# Shaping a minibinder against an NAD(P)-dependent oxidoreductase

The target is an NAD(P)-dependent oxidoreductase, or possibly one domain of it. Its site is built mostly from helices and loops, with both polar and hydrophobic patches. The binder has 68 residues, and meets it with two helices and the loop between them.

Target sequence: MSIVVTGATGHLGRHVVEQLLEKVPAEQVTAVVRTPEKAADFAAKGVKIAVADYNSPETFDNVFAAGDKVLLISGNEFDKGRPAQHQVVIDAAKAAGVALLAYTSAPGPLSAALADDHRATEEALLASGLPYSLLRNGWYNENYTENLAPALEHGAVVQAAGDGRISTASRADYAAAAVAVLTGEGHENSTYELGGDEAWSFAEYAAELSKQTGKEIAYNAVSVEAYIGILTGAGLPEPLAAVFAGVDASIEKGELLVTSGDLSRLTGRPTTPIATSIEAALKG

Starting binder: MSKKDREILKILIEFAEQMLDLMYSLYDQMENLMEQGFVPKKEIKEFKKMKEKFEELYEEMKELEKKS

Computed backbone of the complex, before any changes:
Amino acid sequence: MSIVVTGATGHLGRHVVEQLLEKVPAEQVTAVVRTPEKAADFAAKGVKIAVADYNSPETFDNVFAAGDKVLLISGNEFDKGRPAQHQVVIDAAKAAGVALLAYTSAPGPLSAALADDHRATEEALLASGLPYSLLRNGWYNENYTENLAPALEHGAVVQAAGDGRISTASRADYAAAAVAVLTGEGHENSTYELGGDEAWSFAEYAAELSKQTGKEIAYNAVSVEAYIGILTGAGLPEPLAAVFAGVDASIEKGELLVTSGDLSRLTGRPTTPIATSIEAALKG
Amino acid sequence: MSKKDREILKILIEFAEQMLDLMYSLYDQMENLMEQGFVPKKEIKEFKKMKEKFEELYEEMKELEKKS
Repeated sequence: MSIVVTGATGHLGRHVVEQLLEKVPAEQVTAVVRTPEKAADFAAKGVKIAVADYNSPETFDNVFAAGDKVLLISGNEFDKGRPAQHQVVIDAAKAAGVALLAYTSAPGPLSAALADDHRATEEALLASGLPYSLLRNGWYNENYTENLAPALEHGAVVQAAGDGRISTASRADYAAAAVAVLTGEGHENSTYELGGDEAWSFAEYAAELSKQTGKEIAYNAVSVEAYIGILTGAGLPEPLAAVFAGVDASIEKGELLVTSGDLSRLTGRPTTPIATSIEAALKG
Repeated sequence: MSKKDREILKILIEFAEQMLDLMYSLYDQMENLMEQGFVPKKEIKEFKKMKEKFEELYEEMKELEKKS
């Protein structure tokens, strides 16, 4: 019986595999990859490597076995529409008789315009009859801490989110919830709303940057139209600028707040606050 | 190149450095949004091409400063 991770060489997938190796023998873990060279470090640790391509469904014929627990990390590497690519995995898992298929989804309140592919995949998984676990991942701390240079250089955080609040956690926190589901019992047919214990606003974020750097860093709340203009002025194509503005609009509406407590309950520890991720980013 | 032209070039280089830092931050955020399933790969490719063209322009301005 194996734990099988798709998308294993992505940022979230690497956290999942690394944390699995702290809890189970490496030979019980299978990493599904398209490019086996990118998983050489996992193979060196004894992780099994399965090479499969969603664009060639037959490559999944022997990836899963009866009794396996599978994590489907939502795809971002495929050009043929994500729900159809996810259906390939669902079909293969069903044919093999896996014990659980967990899926990394999006927050339930998030607008259909942003979450449509995730919703379609959730519907397909429920329709499959497989024992499932929906891991509705909230937003990452890393979305806002991975590159601080512009805020530090300009003395300002510029967003179109008003005084909206958001419940972020670290990428490692979301991976730990997935690991808890994959290594634990009783998660069949569950839906988890995952997000950080501490919601924050961009005003609070700018204040925290100021505190940790000793610089005066302001929060400049702008309109959606002004924000799109700033982003397109920096070279973003208009469709991408609209996505960034849409995320900020969702924050302003409270659609990225999470109050369930599911993330910290699954991991048995508090989630990582944004201040901790800021501190880590500043130290390098 | 005149003294005034050199001063203008230095200002343009400083502006370009700040713009590149913004473009790098936006690129990182887009990759995170792509991983979370919110941004298609083709739109990221379009921005990457623009970023690379701006990097080339920046390097050309640095070479011009060096020669002046």

However plausible they look, the structures and binding effects here are computed, not measured. Each mutant is compared with the reference, the best design so far. Mutated residues are always the binder's, and the partners they touch are the target's.

## The loop and its flanking helices

Q: Met34 rests against target Asn76, and the backbone of Gly37 hydrogen-bonds to Arg82. Is it true that isoleucine in place of Met34, with asparagine in place of Gly37, would leave binding unaffected?

A: No, binding is predicted to drop, and the reference stays. With no reliable pose, we cannot read new contacts. Perhaps the turn needs glycine's flexibility, but either mutation could be responsible.

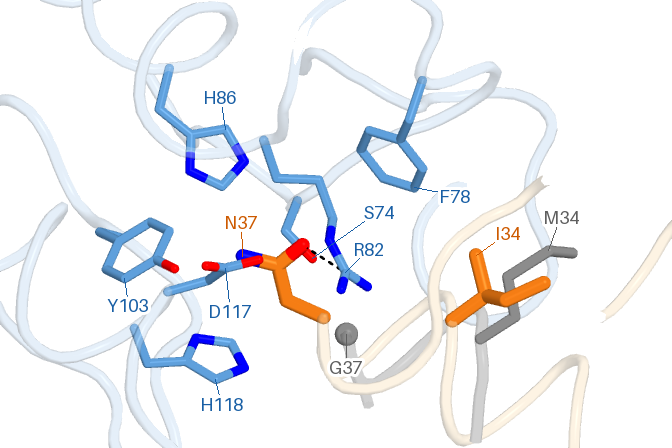
Isoleucine at 34 and asparagine at 37 near target Phe78, Arg82 and His118, with old side chains gray, new ones orange and target residues blue. Only one of the repeated predictions is pictured each time, with dashes for its possible hydrogen bonds; the description keeps to bonds found in a majority of the models.

Q: Met50 only grazes target Gly235. Give me a call on lysine in place of Met50: keep, cut, or indifferent?

A: Keep; predicted binding improves, and this becomes the reference. Lysine lies against Gly235 and hydrogen-bonds to its backbone. Its amine probably suits a backbone carbonyl that methionine cannot satisfy.

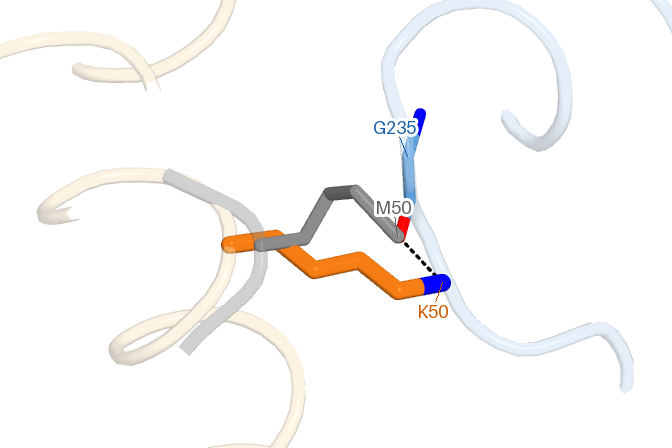
Lysine in place of Met50, beside target Gly235.

Q: Met30 sits against target Leu240 and Phe244, while Asn32 hydrogen-bonds to Asn143, Glu146 and Arg171. Do tyrosine in place of Met30 and tryptophan in place of Asn32 affect binding?

A: They seem to: predicted binding weakens sharply, so both are dropped. The model cannot place the binder with confidence. Bulky rings may crowd these positions, and tryptophan is unlikely to reproduce asparagine's polar network.

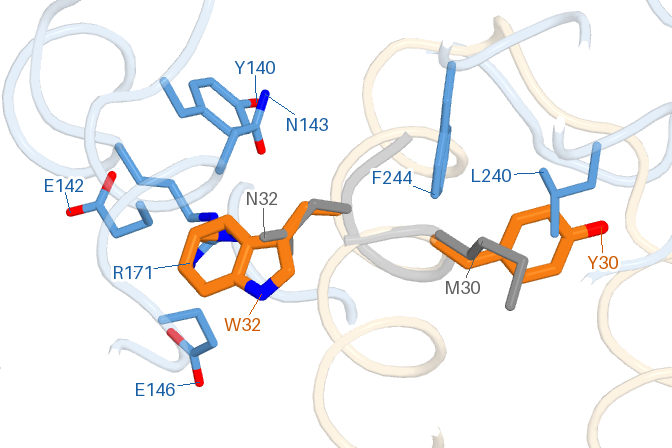
Tyrosine at 30 and tryptophan at 32, with target Asn143, Glu146, Arg171, Leu240 and Phe244.

Q: Glu35 hydrogen-bonds to the backbone of target His11 and Leu12 and forms a salt bridge with Arg171; Glu46 touches Pro237. What verdict would you give asparagine in place of Glu35 plus serine in place of Glu46?

A: Strongly unfavourable; computed binding falls steeply, and the reference stands. No trustworthy pose emerges. Asparagine is shorter and uncharged, making the loss of Glu35 the likelier cause.

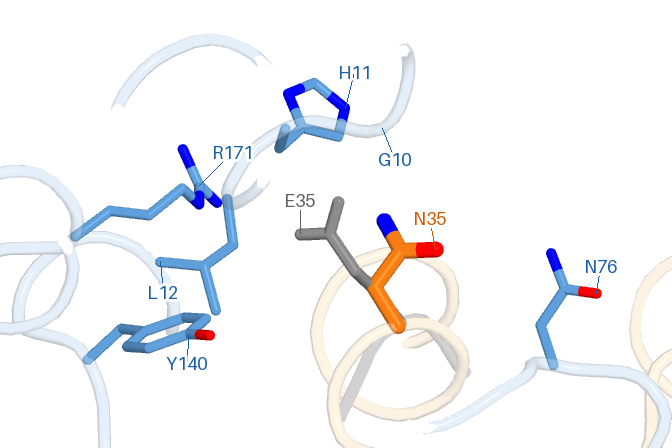
Asparagine in place of Glu35, with target His11, Leu12 and Arg171.

## Along the face of helix 1

Q: Met19 contacts target Ala234, and Glu43 contacts Pro239 and Leu240. Would tryptophan in place of Met19 and serine in place of Glu43 leave binding unaffected?

A: Yes, predicted binding is essentially unaffected, and neither is retained. Tryptophan adds contact with Gly233, while serine just brushes Pro237 and Leu240. The effects may be small or may cancel.

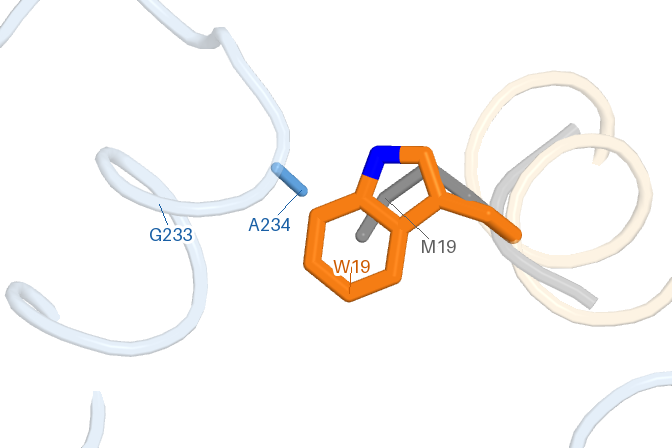
Tryptophan in place of Met19, beside target Gly233 and Ala234.

Q: Asp28 skims target Glu146 and Asn147. Gln36 lies against Tyr140 and hydrogen-bonds to Asn143 and, through its backbone, His118. Your call on serine in place of Asp28 with methionine in place of Gln36?

A: Keep; modelled binding improves, and both enter the reference. Serine hydrogen-bonds to Glu146. Methionine gives up the Asn143 bond, keeps the backbone bond, and nestles against both Trp139 and Tyr140. Removing an acid near Glu146 could help, as could a flexible hydrophobic chain beside two rings.

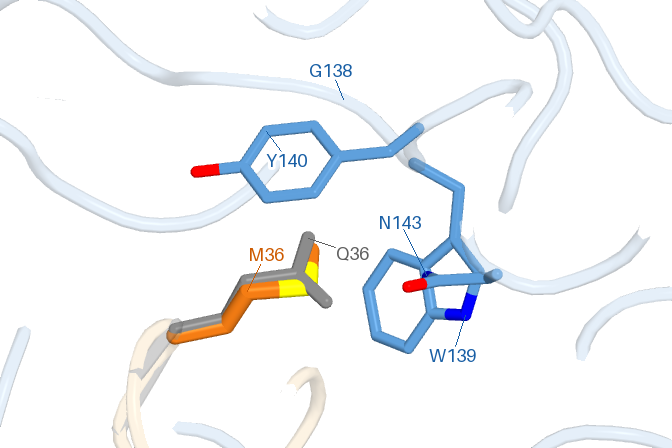
Methionine in place of Gln36, with target Trp139, Tyr140 and Asn143.

Q: Asp21 touches target Ala149 and the similarly charged Glu153; Pro40 touches Phe78. Tell me whether histidine in place of Asp21 and glutamate in place of Pro40 affect binding.

A: They seem to: predicted binding improves, and both are carried forward. Histidine keeps both contacts and hydrogen-bonds to Glu153, whereas Glu40 hardly reaches Phe78. Trading repulsion for a hydrogen bond is the plausible gain, though it is not tested alone.

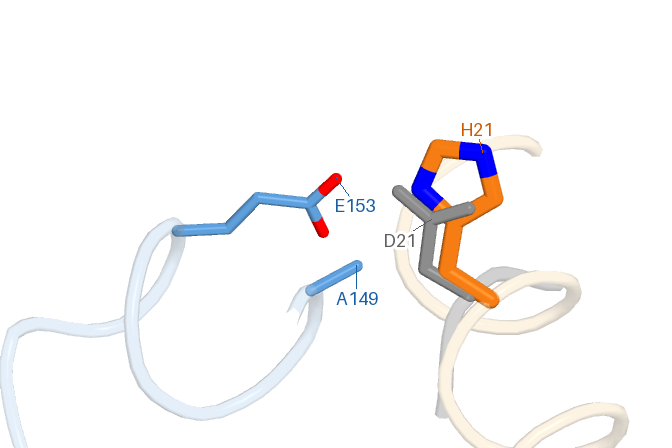
Histidine in place of Asp21, beside target Ala149 and Glu153.

## The hydrophobic patch and its rim

Q: Met30 now contacts target Leu236, Leu240 and Phe244; Lys41 forms a salt bridge with Glu77; Phe47 lies on Gly235 and Leu236. What is your verdict on leucine in place of Met30, glutamate in place of Lys41 and tyrosine in place of Phe47?

A: Favourable; predicted binding goes up, and all three join the reference. Leucine holds Leu240 and Phe244, Glu41 loses the salt bridge, and the binder's Val39 gains contact with Val243. Tyrosine keeps the ring's contacts and hydrogen-bonds to the backbone of Ala234. Its hydroxyl may help, but the credit cannot be divided.

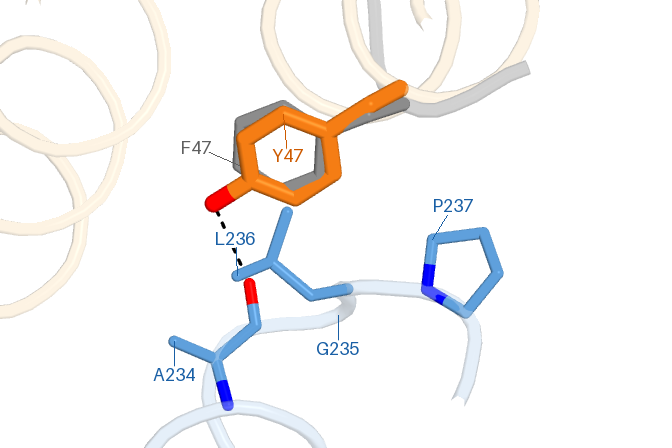
Tyrosine in place of Phe47, with target Ala234, Gly235 and Leu236.

Q: Gln18 scarcely meets target Glu153, and Leu20 has no lasting contact. Is it true that phenylalanine in place of Gln18 and serine in place of Leu20 would leave binding unaffected?

A: Yes, computed binding hardly moves, so the reference stays. Phenylalanine reaches Pro150 and His154, and serine makes no stable contact. The binder's Tyr24 gains contact with Asn147, but Ser28 loses its bond to Glu146, possibly offsetting the added packing.

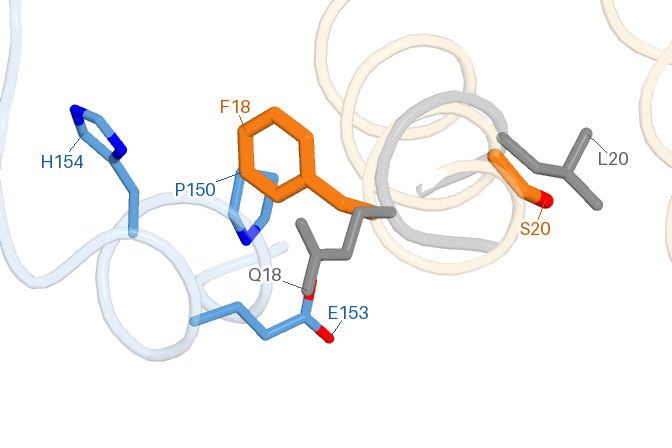
Phenylalanine at 18 and serine at 20, with target Pro150, Glu153 and His154.

## The tip of helix 1 and its neighbours

Q: Ser25 touches target Asn147 and Pro150, Met36 lies against Trp139 and Tyr140, and Glu46 now lacks a steady partner. Keep, cut, or indifferent: aspartate in place of Ser25, proline in place of Met36 and lysine in place of Glu46?

A: Cut; predicted binding worsens. Aspartate keeps serine's contacts, and lysine finds no partner. Proline makes backbone bonds to Arg82 and His118 but leaves both aromatic rings, and the binder's Val39 loses its backbone bond to Arg82. That lost packing may outweigh new contacts made by the binder's Leu30 and Asn32.

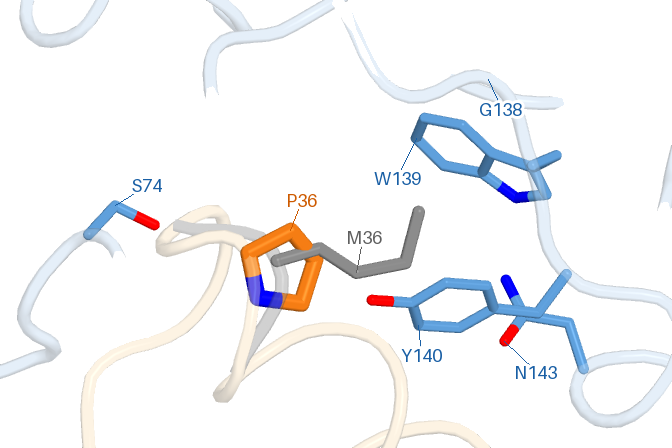
Proline in place of Met36, with target Trp139, Tyr140 and Asn143.

Q: His21 hydrogen-bonds to target Glu153, and Glu35 engages His11, Leu12, Ser74 and Arg171. Do isoleucine in place of His21 and histidine in place of Glu35 affect binding?

A: They seem to: modelled binding is much weaker, and both are discarded. Isoleucine adds contact with Pro150 but cannot hydrogen-bond to Glu153. His35 bonds to Ser74 and, through its backbone, Arg82 and His118, abandoning His11, Leu12 and Arg171. These new bonds apparently cannot replace the old ones.

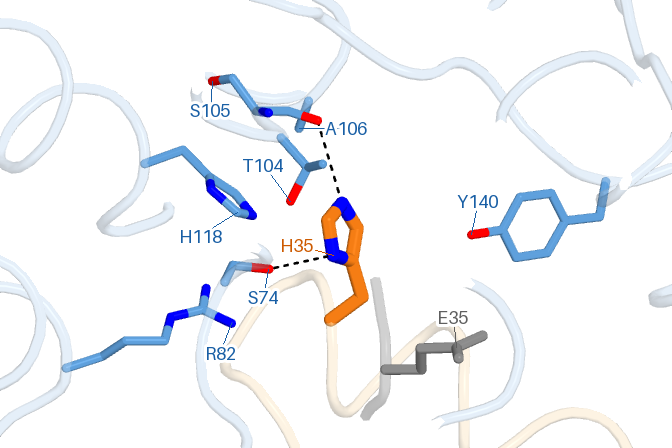
Histidine in place of Glu35, with target Ser74, Arg82 and His118.

Q: Glu35 has those same partners, and Glu43 just brushes target Leu240. How would you judge arginine in place of Glu35 with glutamine in place of Glu43?

A: Very unfavourable; predicted binding plunges, and the reference stands. Glutamine settles against Leu240. Arginine still touches His11 but loses the His11 and Leu12 backbone bonds and the salt bridge. Every mutant lacking Glu35 fares far worse, suggesting its carboxylate matters, although each carries a second mutation.

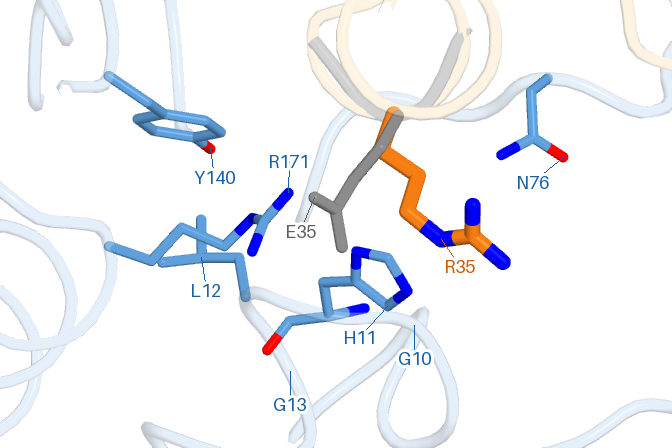
Arginine in place of Glu35, with target His11, Leu12 and Arg171.

Q: Leu22 contacts target Pro150 and Ala234, Tyr24 grazes Asn147, and Glu40 touches Phe78 near the acidic Asp117. Would tyrosine in place of Leu22, glutamine in place of Tyr24 and threonine in place of Glu40 leave binding unaffected?

A: No, binding is predicted to rise, and all three are adopted. Tyr22 keeps leucine's contacts and adds Ile230, Gln24 remains marginal, and Thr40 touches Glu77. Broader packing and relief of repulsion could each contribute.

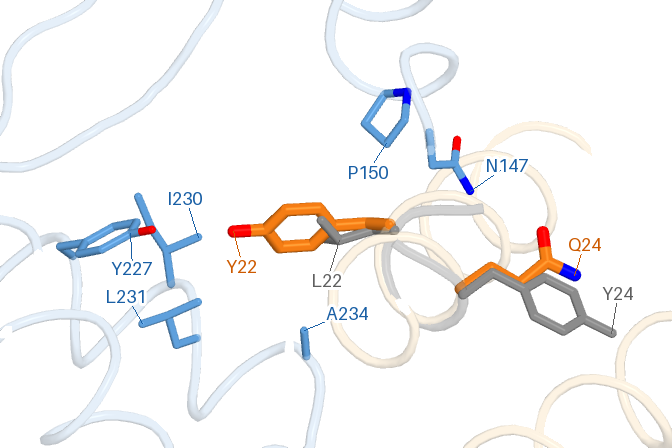
Tyrosine at 22 and glutamine at 24, with target Asn147, Pro150, Ile230 and Ala234.

Q: Met36 contacts target Trp139 and Tyr140; Val39 touches Leu240 and Val243 and bonds through its backbone to Arg82; Lys42 pairs with Asp79. Your call on threonine in place of Met36, with histidines in place of Val39 and Lys42?

A: Cut; computed binding worsens greatly. Threonine loses Tyr140, His39 trades valine's partners for a hydrogen bond to Asp117, and His42 loses the salt bridge. The binder's Phe38 also slips off Ala106 and Leu110. The whole loop probably sits differently, so no single mutation takes the blame.

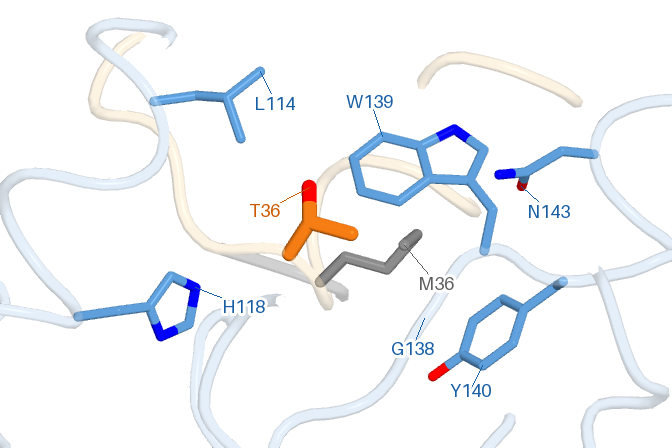
Threonine in place of Met36, with target His118, Trp139 and Tyr140.

Q: Glu41 lightly touches target Asn76 and Glu77. Tell me whether threonine in place of Glu41 affects binding.

A: It doesn't appear to: predicted binding is flat, and Glu41 stays. Threonine grazes the same residues, suggesting that neither side chain contributes much.

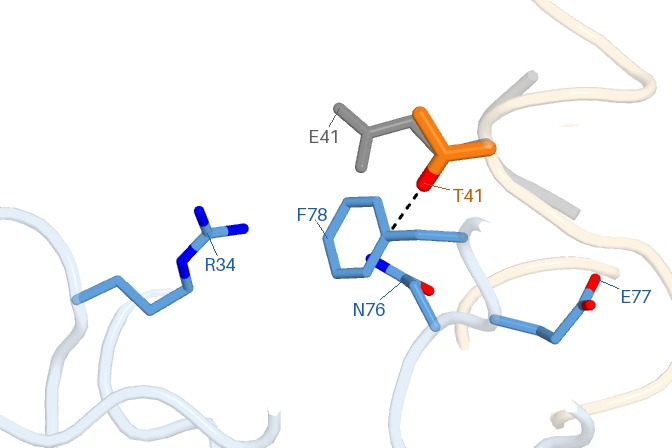
Threonine in place of Glu41, with target Asn76, Glu77 and Phe78.

## What this target wants

The best design is the reference that gained Tyr22, Gln24 and Thr40. It is predicted to bind far better than the start, with a confidently modelled interface.

Final binder: MSKKDREILKILIEFAEQMLHYMQSLYSQLENLMEMGFVTEKEIKEYKKKKEKFEELYEEMKELEKKS

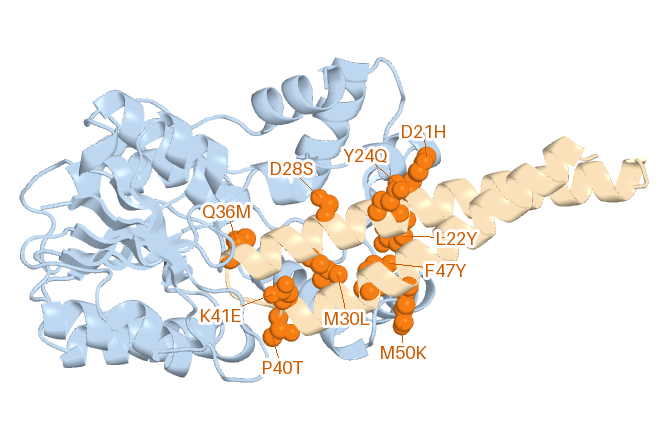
The final complex, with the target pale blue, the binder pale orange and side chains that differ from the start as orange spheres.

The predictions favor a polar anchor at the tip of helix 1: binder Glu35 against target His11, Leu12 and Arg171, and binder Asn32 among target Asn143, Glu146 and Arg171.

Around it they favor hydrophobic side chains: Met36 on target Trp139 and Tyr140, Leu30 and Val39 by target Leu240, and Tyr22 on target Pro150 and Ile230. The binder's Leu26, Leu33 and Phe38 also supply packing, though they are never varied.

At the rim, they favor hydrogen-bond donors: His21 and Ser28 facing target Glu153 and Glu146, and Tyr47 and Lys50 facing the backbone of target Ala234 and Gly235. Only Lys50's predicted gain is isolated.

They disfavor mutants that replace Glu35, put large rings at 30 and 32, shorten Met36, or disturb the turn around Gly37 and Val39. Extra bulk at 18 or 19 brings no evident predicted benefit.